Substitutions in a nanobody designed against a bacterial iron-molybdenum cofactor biosynthesis domain

The starting design is a 119-residue nanobody (VHH) modelled with all three CDR loops against a bacterial dinitrogenase iron-molybdenum cofactor biosynthesis domain-containing protein. The structures are computed, and every statement about binding is a prediction drawn from a modelled interface, with nothing measured.

Target sequence: MKVCIPVQENKGLESIAYNHFGSAPFFLIYDLESEQIKVIENEDLHHAHGMCQPLKALGGEMVDAILVGGIGAGALMKLSNQGIKAYRVANETVLKNIERLKRNELAEFSMNNSCDHHDCGH

Starting nanobody: QVQLVESGGGLVQAGGSLRLSCAASGYIDSIYKMGWYRQAPGKERELVAGIWWSDGNTYYADSVKGRFTISRDNAKNTVYLQMNSLKPEDTAVYYCAAKFLSPYNKTYWGQGTQVTVSS

Predicted structure:
């Protein structure tokens, strides 16, 4: 299982999970099987309204899940169409949130509880 | 151990249909995804269709949308792939995959089943 965790600063597994997917400057990609970490810059950070490209923001990385404090409905829909789920996390370390994911303790975002329709994708 | 048993492959003419099935058996506590991948000669294995086990949400590669339908039977830990309007470019070995979150975060693969679409 590969997961993406939006972060403000790259501090590896000690990075704090970020509150919003679309405005995160970095994505930490963690492979639960290999335990390898990759950090990428958000290529969609300064998109025009209605031009959200969440798959471009991931830089072509194929992930199973996003761990984030909030995500816009448009981004959530586009990711869901590619088999990517988003899970809600608090402002805790990436490591702690990965452990909670393994224990099935994270709530999934749905279209009814996403953050804001204007973040990504009309 | 986990075993994936695939069935339903074969030879079919273009425009025809096939139905694949894949059953997961053994120690199957925490499947979070099951799906189908395919690999044509000289190409990389690619996603065809998948389903999230918790809620039944389905997803498809663009090349098969509207022609293929994935479905599941939760009681049997089985997925089905209904393949309609088959094209010669659908010719490949089709692999079932089951993904487990716990205890080892593993992906298990079937042995593959050949699908050949003749023009």
């Amino acid at each position: 299982m590969k997961v993406c965790i939006p972060v403000q600063e790259n501090k590896g597994l000690e990075s704090i999970a970020y509150n919003h997917f679309g405005s995160a400057p970095f994505f930490l990609i963690y492979d639960l099987e290999s335990e390898q970490i990759k950090v990428i810059e958000n290529e969609d950070l300064h998109h025009a309204h209605g031009m959200c490209q969440p798959l471009k923001a991931l830089g072509g990385e194929m992930v199973d899940a996003i761990l984030v404090g909030g995500i816009g409905a448009g981004a959530l829909m586009k990711l869901s169409n590619q088999g990517i789920k988003a899970y809600r996390v608090a402002n805790e370390t990436v490591l702690k949130n990965i452990e909670r994911l393994k224990r099935n303790e994270l709530a999934e975002f749905s279209m009814n509880n996403s953050c804001d329709h204007h973040d990504c994708g009309h | 151990q986990v075993q994936l048993v695939e069935s339903g492959g074969g030879l079919v003419q273009a425009g025809g249909s096939l139905r694949l099935s894949c059953a997961a058996s053994g120690y199957i506590d925490s499947i979070y995804k099951m799906g189908w991948y395919r690999q044509a000669p000289g190409k990389e294995r690619e996603l065809v269709a998948g389903i999230w086990w918790s809620d039944g949400n389905t997803y498809y590669a663009d090349s098969v949308k509207g022609r293929f339908t994935i479905s599941r039977d939760n009681a049997k830990n089985t997925v089905y792939l209904q393949m309609n309007s088959l094209k010669p470019e659908d010719t490949a070995v089709y692999y079932c995959a089951a993904k487990f979150l716990s205890p080892y975060n593993k992906t298990y693969w079937g042995q593959g089943t050949q699908v050949t679409v003749s023009s």

Numbering is sequential along each chain. In CDR1, Y32 lies against target M1 and D64, while K33 forms a salt bridge with D64 and a hydrogen bond to the backbone of target G83. In CDR2, W52 also bonds to that backbone and rests on target G83 and K85, D55 pairs with K85, and Y59 covers target Q82 and G83. In CDR3, K99 pairs with target D64, L101 touches target M1, and N105 touches target L32.

Substitutions are always in the nanobody. Each mutant is built on and compared with the template, the best design so far.

(1) D55N ranks worse than the starting design. D55 forms a salt bridge with target K85, though it also sits near the like charge of target E108. The neutral amide yields no reliable pose, which suggests that the attraction to the lysine is worth more than relief from the glutamate.

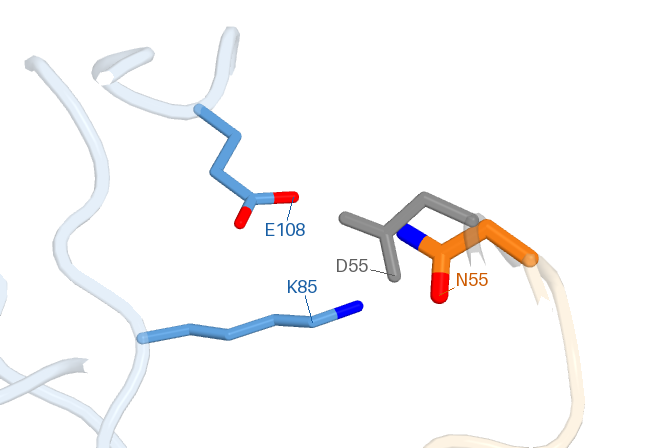
D55N beside target K85 and E108, with the old side chain gray, the new one orange and the target's residues blue. Throughout, dashed lines are the polar contacts of just the one model drawn; some don't hold up in repeat predictions, and the text doesn't count them.

(2) W52F+K106R is predicted to improve binding greatly. F52 gives up the tryptophan's hydrogen bond to target G83 but lies along G83, I84 and K85. Nanobody Y32 gains hydrogen bonds to the backbone of target D64 and K85 and now leans on K85. In CDR3, K106 only grazes target E33, and R106 grazes E33 and M1. The smaller ring may let CDR1 settle more closely, but neither substitution is tested alone, so the credit is shared. Both enter the template.

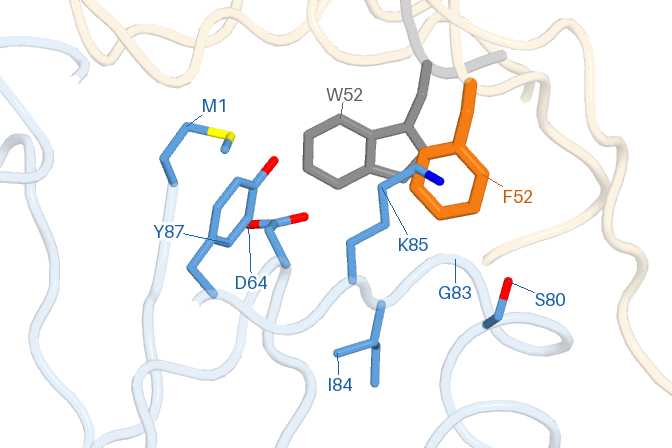
W52F among target M1, D64, G83, I84, K85 and Y87.

(3) Y59W ranks far worse. In the template, Y59 lies over target N81, Q82 and G83, where a helix ends in a loop. With tryptophan the complex cannot be placed with confidence, perhaps because the larger ring fits this turn poorly.

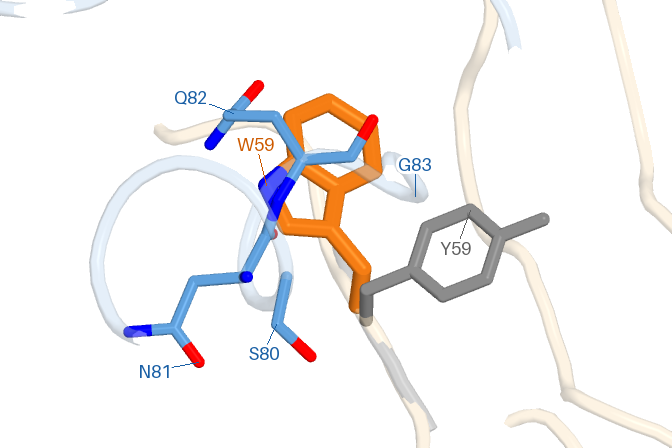
Y59W laid onto the template's pose, near target S80, N81, Q82 and G83.

(4) Y59R is expected to be a much weaker binder. A flexible, positive side chain replaces the ring on target N81 to G83, and no dependable pose results. That stretch offers arginine no acidic partner, and tyrosine's shape may suit it better than either replacement.

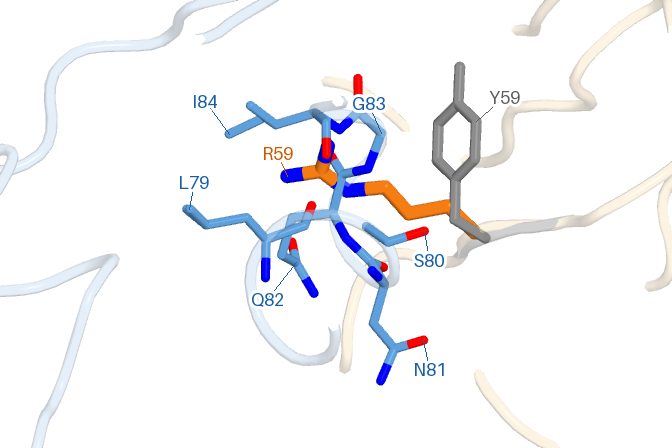
Y59R laid onto the template's pose, beside target L79 to I84.

(5) F100I is predicted to impair binding severely. F100, in CDR3, only brushes target M1, and I100 makes no lasting contact. The larger changes lie elsewhere: nanobody Y32 loses its hydrogen bond and packing with target K85, and K99 leaves target M1, although R106 settles on target E33. The phenylalanine may therefore support the loops that do the binding.

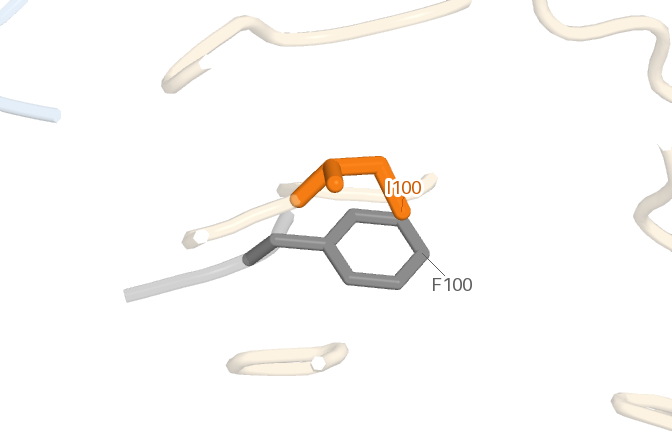
F100I, with no target residue close enough to be drawn.

(6) F100M+R106K ranks far below the template. Both original residues are peripheral, F100 near target M1 and R106 near M1 and E33, yet the mutant has no trustworthy pose. Such light contacts do not explain the result. It is consistent with a supporting role for F100, but the return to lysine may contribute too.

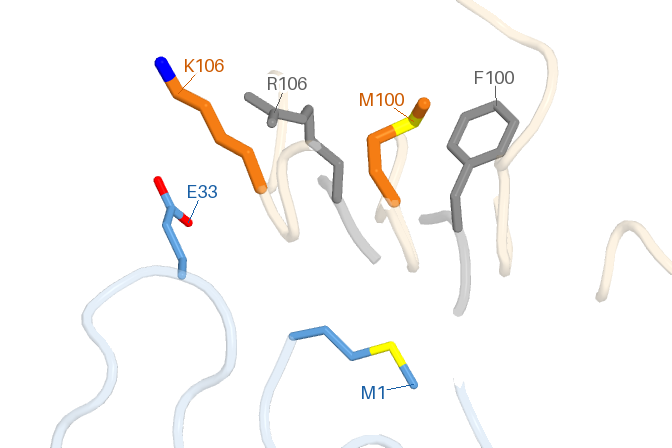
F100M+R106K near target M1 and E33.

(7) With F52L, a much weaker binder is expected. F52 spreads across target G83, I84 and K85, whereas the leucine mutant finds no convincing pose. Hydrophobicity alone appears insufficient here; a flat ring probably covers the glycine and its neighbouring backbone better than a branched chain.

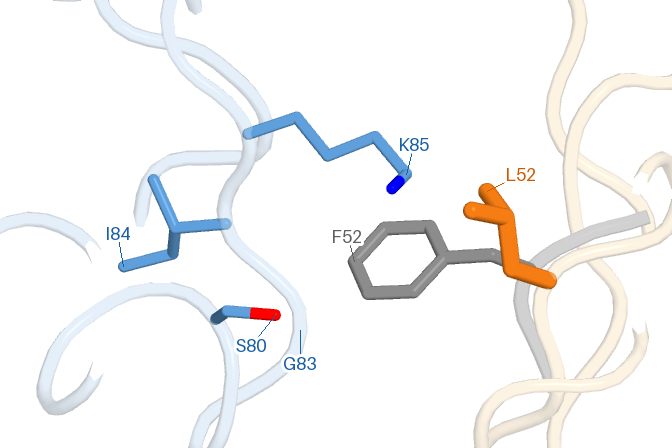
F52L laid onto the template's pose, by target S80, G83, I84 and K85.

(8) Y59E+R106G ranks far worse. The pair removes the ring from target N81 to G83 and the side chain that skims target M1 and E33, leaving the pose uncertain. The result fits a preference for tyrosine at 59, although glycine could also loosen CDR3.

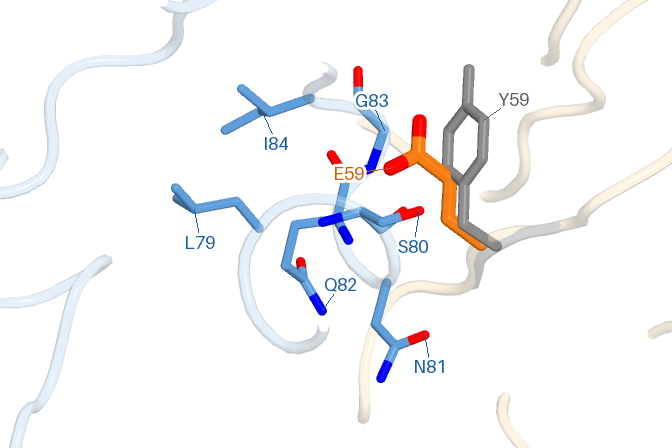
Y59E laid onto the template's pose, beside target L79 to I84.

(9) For F52Y+F100Y, the prediction is sharply impaired binding. Each ring gains a hydroxyl, one over target G83 to K85 and the other at the fringe near target M1. No reliable pose emerges. A polar tip can be costly where it lacks room or a partner, but either position could be responsible.

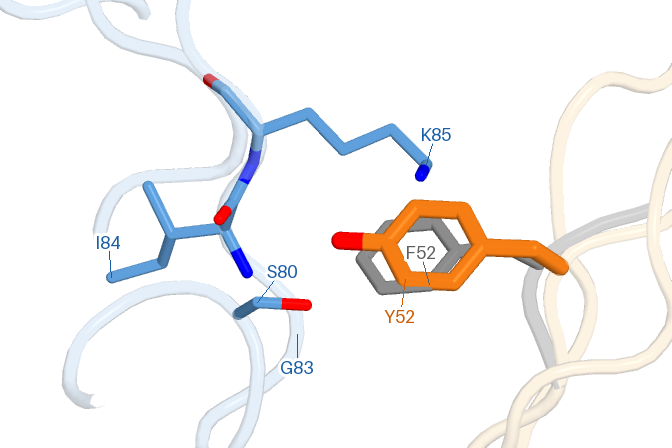
F52Y laid onto the template's pose, near target S80, G83, I84 and K85.

(10) Y32F+F100I is expected to be a weaker binder. F32 still packs against target M1, D64, K85 and Y87, but the hydrogen bonds to the D64 and K85 backbone go with the hydroxyl. I100 stays clear of the target. Nanobody K33, K99 and L101 lose some packing, and a new hydrogen bond from nanobody S54 to target E108 does not appear to compensate. The contacts leave unexplained why the decline is milder than with F100I alone.

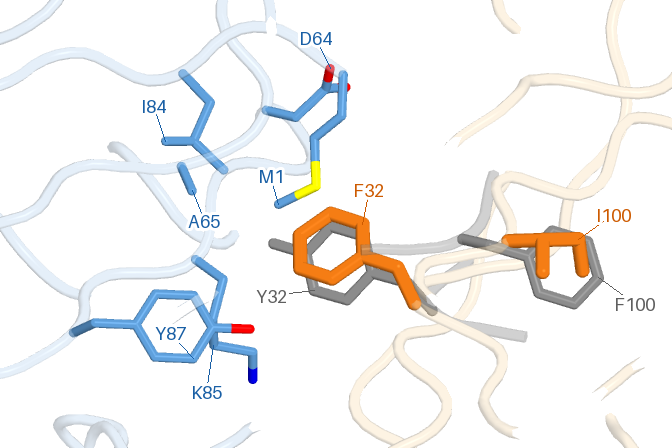
Y32F+F100I with target M1, D64, A65, I84, K85 and Y87.

(11) F52Y+S102D ranks much worse. Besides adding a hydroxyl to the ring on target G83 to K85, it puts an acid in CDR3 where serine touches target K102. A salt bridge might seem available, but the mutant has no credible pose. Tyrosine at 52 is shared with mutant 9 and so is suspect, though it is never isolated.

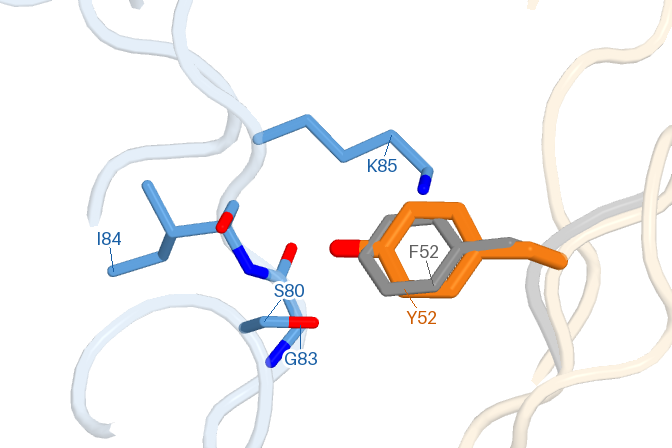
F52Y laid onto the template's pose, with target S80, G83, I84 and K85 drawn.

(12) Y32D is predicted to impair binding heavily. The tyrosine packs among target M1, D64, K85 and Y87 and bonds to the D64 and K85 backbone. The mutant's pose is unresolved. Aspartate is probably too short to do either job, and it would bring negative charge close to D64.

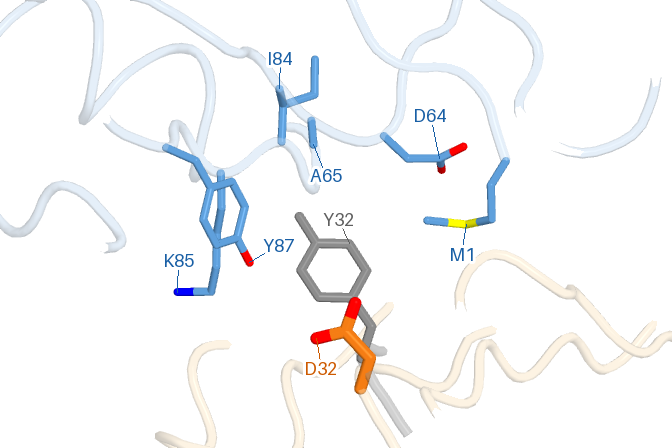
Y32D laid onto the template's pose, among target M1, D64, A65, K85 and Y87.

(13) N105L is expected to be a stronger binder. The asparagine touches only target L32, while leucine reaches target M1, V3, L32, L101 and K102. This patch is largely nonpolar, counting the lysine's aliphatic stem, and likely suits a hydrocarbon side chain better than an amide. Nanobody S102 also gains a hydrogen bond to the target K102 backbone. Y32 eases off target M1 and D64 but keeps its hydrogen bonds. N105L joins W52F+K106R in the template.

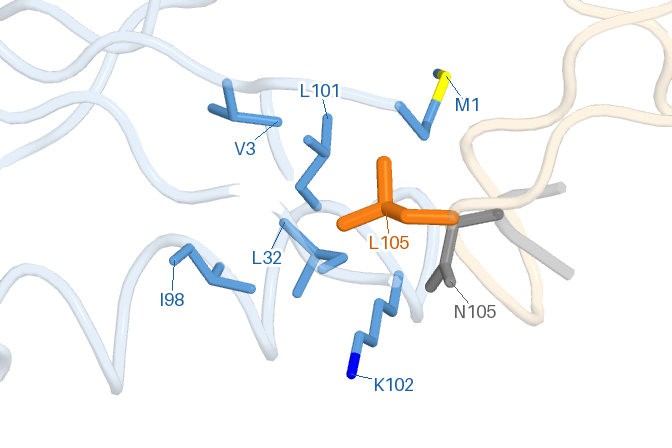
N105L against target M1, V3, L32, I98, L101 and K102.

(14) Y32F ranks far worse than the new template. The ring stays on target K85 and Y87 and picks up M1 and D64, but it cannot bond to the D64 and K85 backbone. Nanobody S54 again bonds to target E108, while K33 loses packing on target D64, nanobody L101 on target Y87, and L105 on target V3. As the only chemical difference is the hydroxyl, its hydrogen bonds seem to hold the wider interface in place.

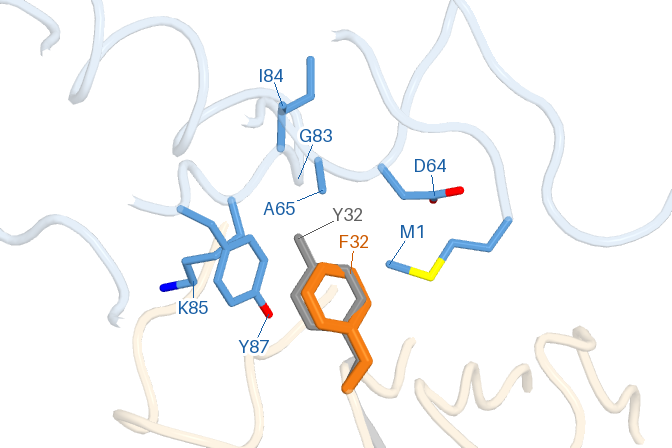
Y32F among target M1, D64, A65, G83, K85 and Y87.

(15) S30D+K99L is predicted to impair binding. Position 30, in CDR1, has no persistent target contact with either residue. L99 keeps the lysine's packing on target M1 and D64 but forfeits the salt bridge to D64. Nanobody Y32 gains packing on M1 and D64 and loses its hydrogen bond to target K85. Framework L47 meets target Q82, while K33 and nanobody L101 lose some packing. The missing charge pair is a plausible cause, although S30D cannot be excluded.

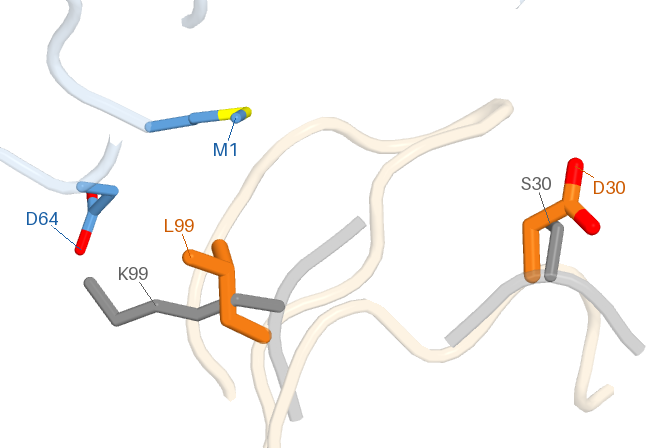
S30D+K99L, with target M1 and D64 drawn.

(16) Y32F+Y104S is expected to be a far weaker binder. F32 again keeps its packing without the backbone hydrogen bonds, and neither residue at 104, in CDR3, holds on to the target. Nanobody L101 trades target Y87 for N104, and K33 and K99 lose packing, despite new contacts from S54 to target E108 and R106 to target E33. Y32F alone already causes a large decline, so little can be inferred about Y104S.

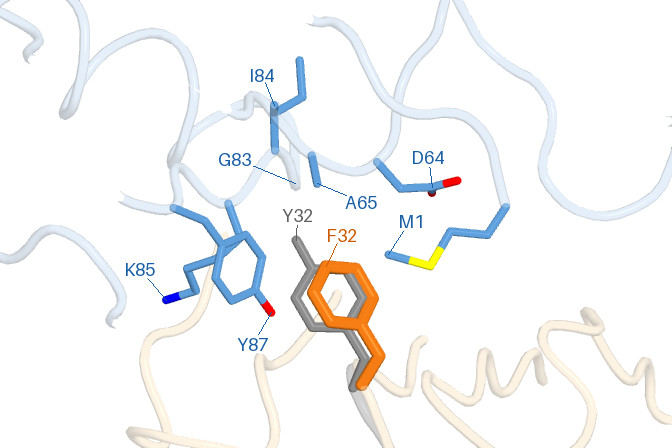
Y32F surrounded by target M1, D64, A65, G83, K85 and Y87.

(17) K99L+Y104S ranks far worse. L99 touches target M1 and D64 without a salt bridge, and S104 makes no stable contact. Nanobody L101 loses its packing on target M1, Y87 and L101, although Y32 gains packing on M1 and D64 and the L105 backbone bonds to that of M1. The decline exceeds that of mutant 15, so Y104 may help shape CDR3, but no mutant tests it alone.

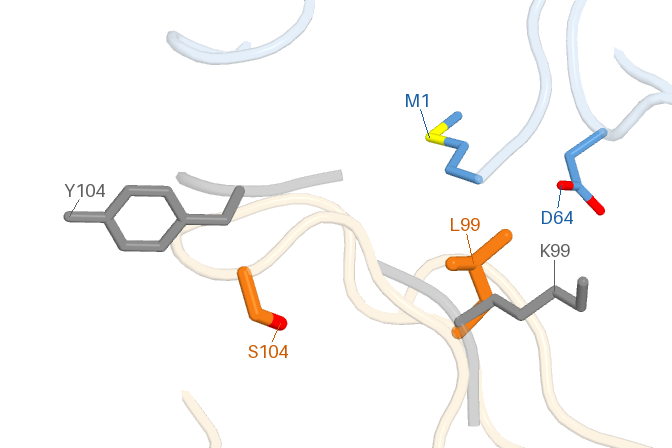
K99L+Y104S, with target M1 and D64 drawn.

The best design overall is mutant 13, carrying W52F+N105L+K106R. It ranks far better than the starting design, and its interface is predicted with moderate confidence.

Final nanobody: QVQLVESGGGLVQAGGSLRLSCAASGYIDSIYKMGWYRQAPGKERELVAGIFWSDGNTYYADSVKGRFTISRDNAKNTVYLQMNSLKPEDTAVYYCAAKFLSPYLRTYWGQGTQVTVSS

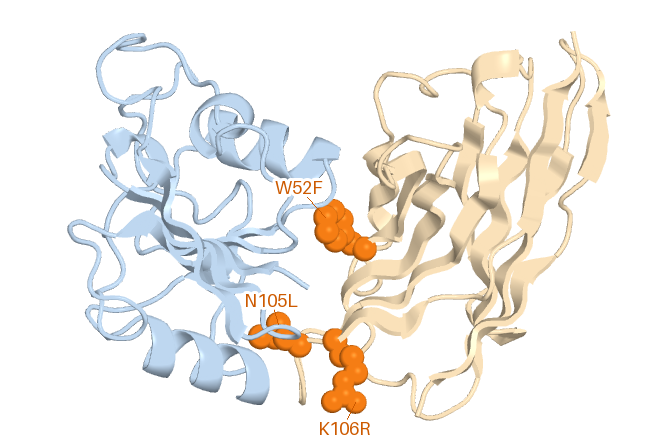
The whole final complex, with the target pale blue, the nanobody pale orange and the side chains that differ from the start as orange spheres.

Against this target, the predictions favor tyrosine at nanobody position 32, with its ring on target K85 and Y87 and its hydroxyl bonded to the D64 and K85 backbone. They favor phenylalanine at 52 over target G83 to K85, tyrosine at 59 over target N81 to G83, and a nonpolar leucine at 105 in the patch around target M1, V3, L32 and L101. Complementary charges complete the modelled interface: K33, which is never varied, and K99 face target D64, while D55 faces target K85. F100 is worth keeping despite its slight contact, as is R106, which enters together with F52.

The predictions argue against removing the hydroxyl at 32, putting a bulkier or charged residue at 59, using aliphatic side chains at 52 or 100, and neutralizing D55. Tyrosine at 52 and leucine at 99 are also disfavored, though only on the evidence of paired substitutions.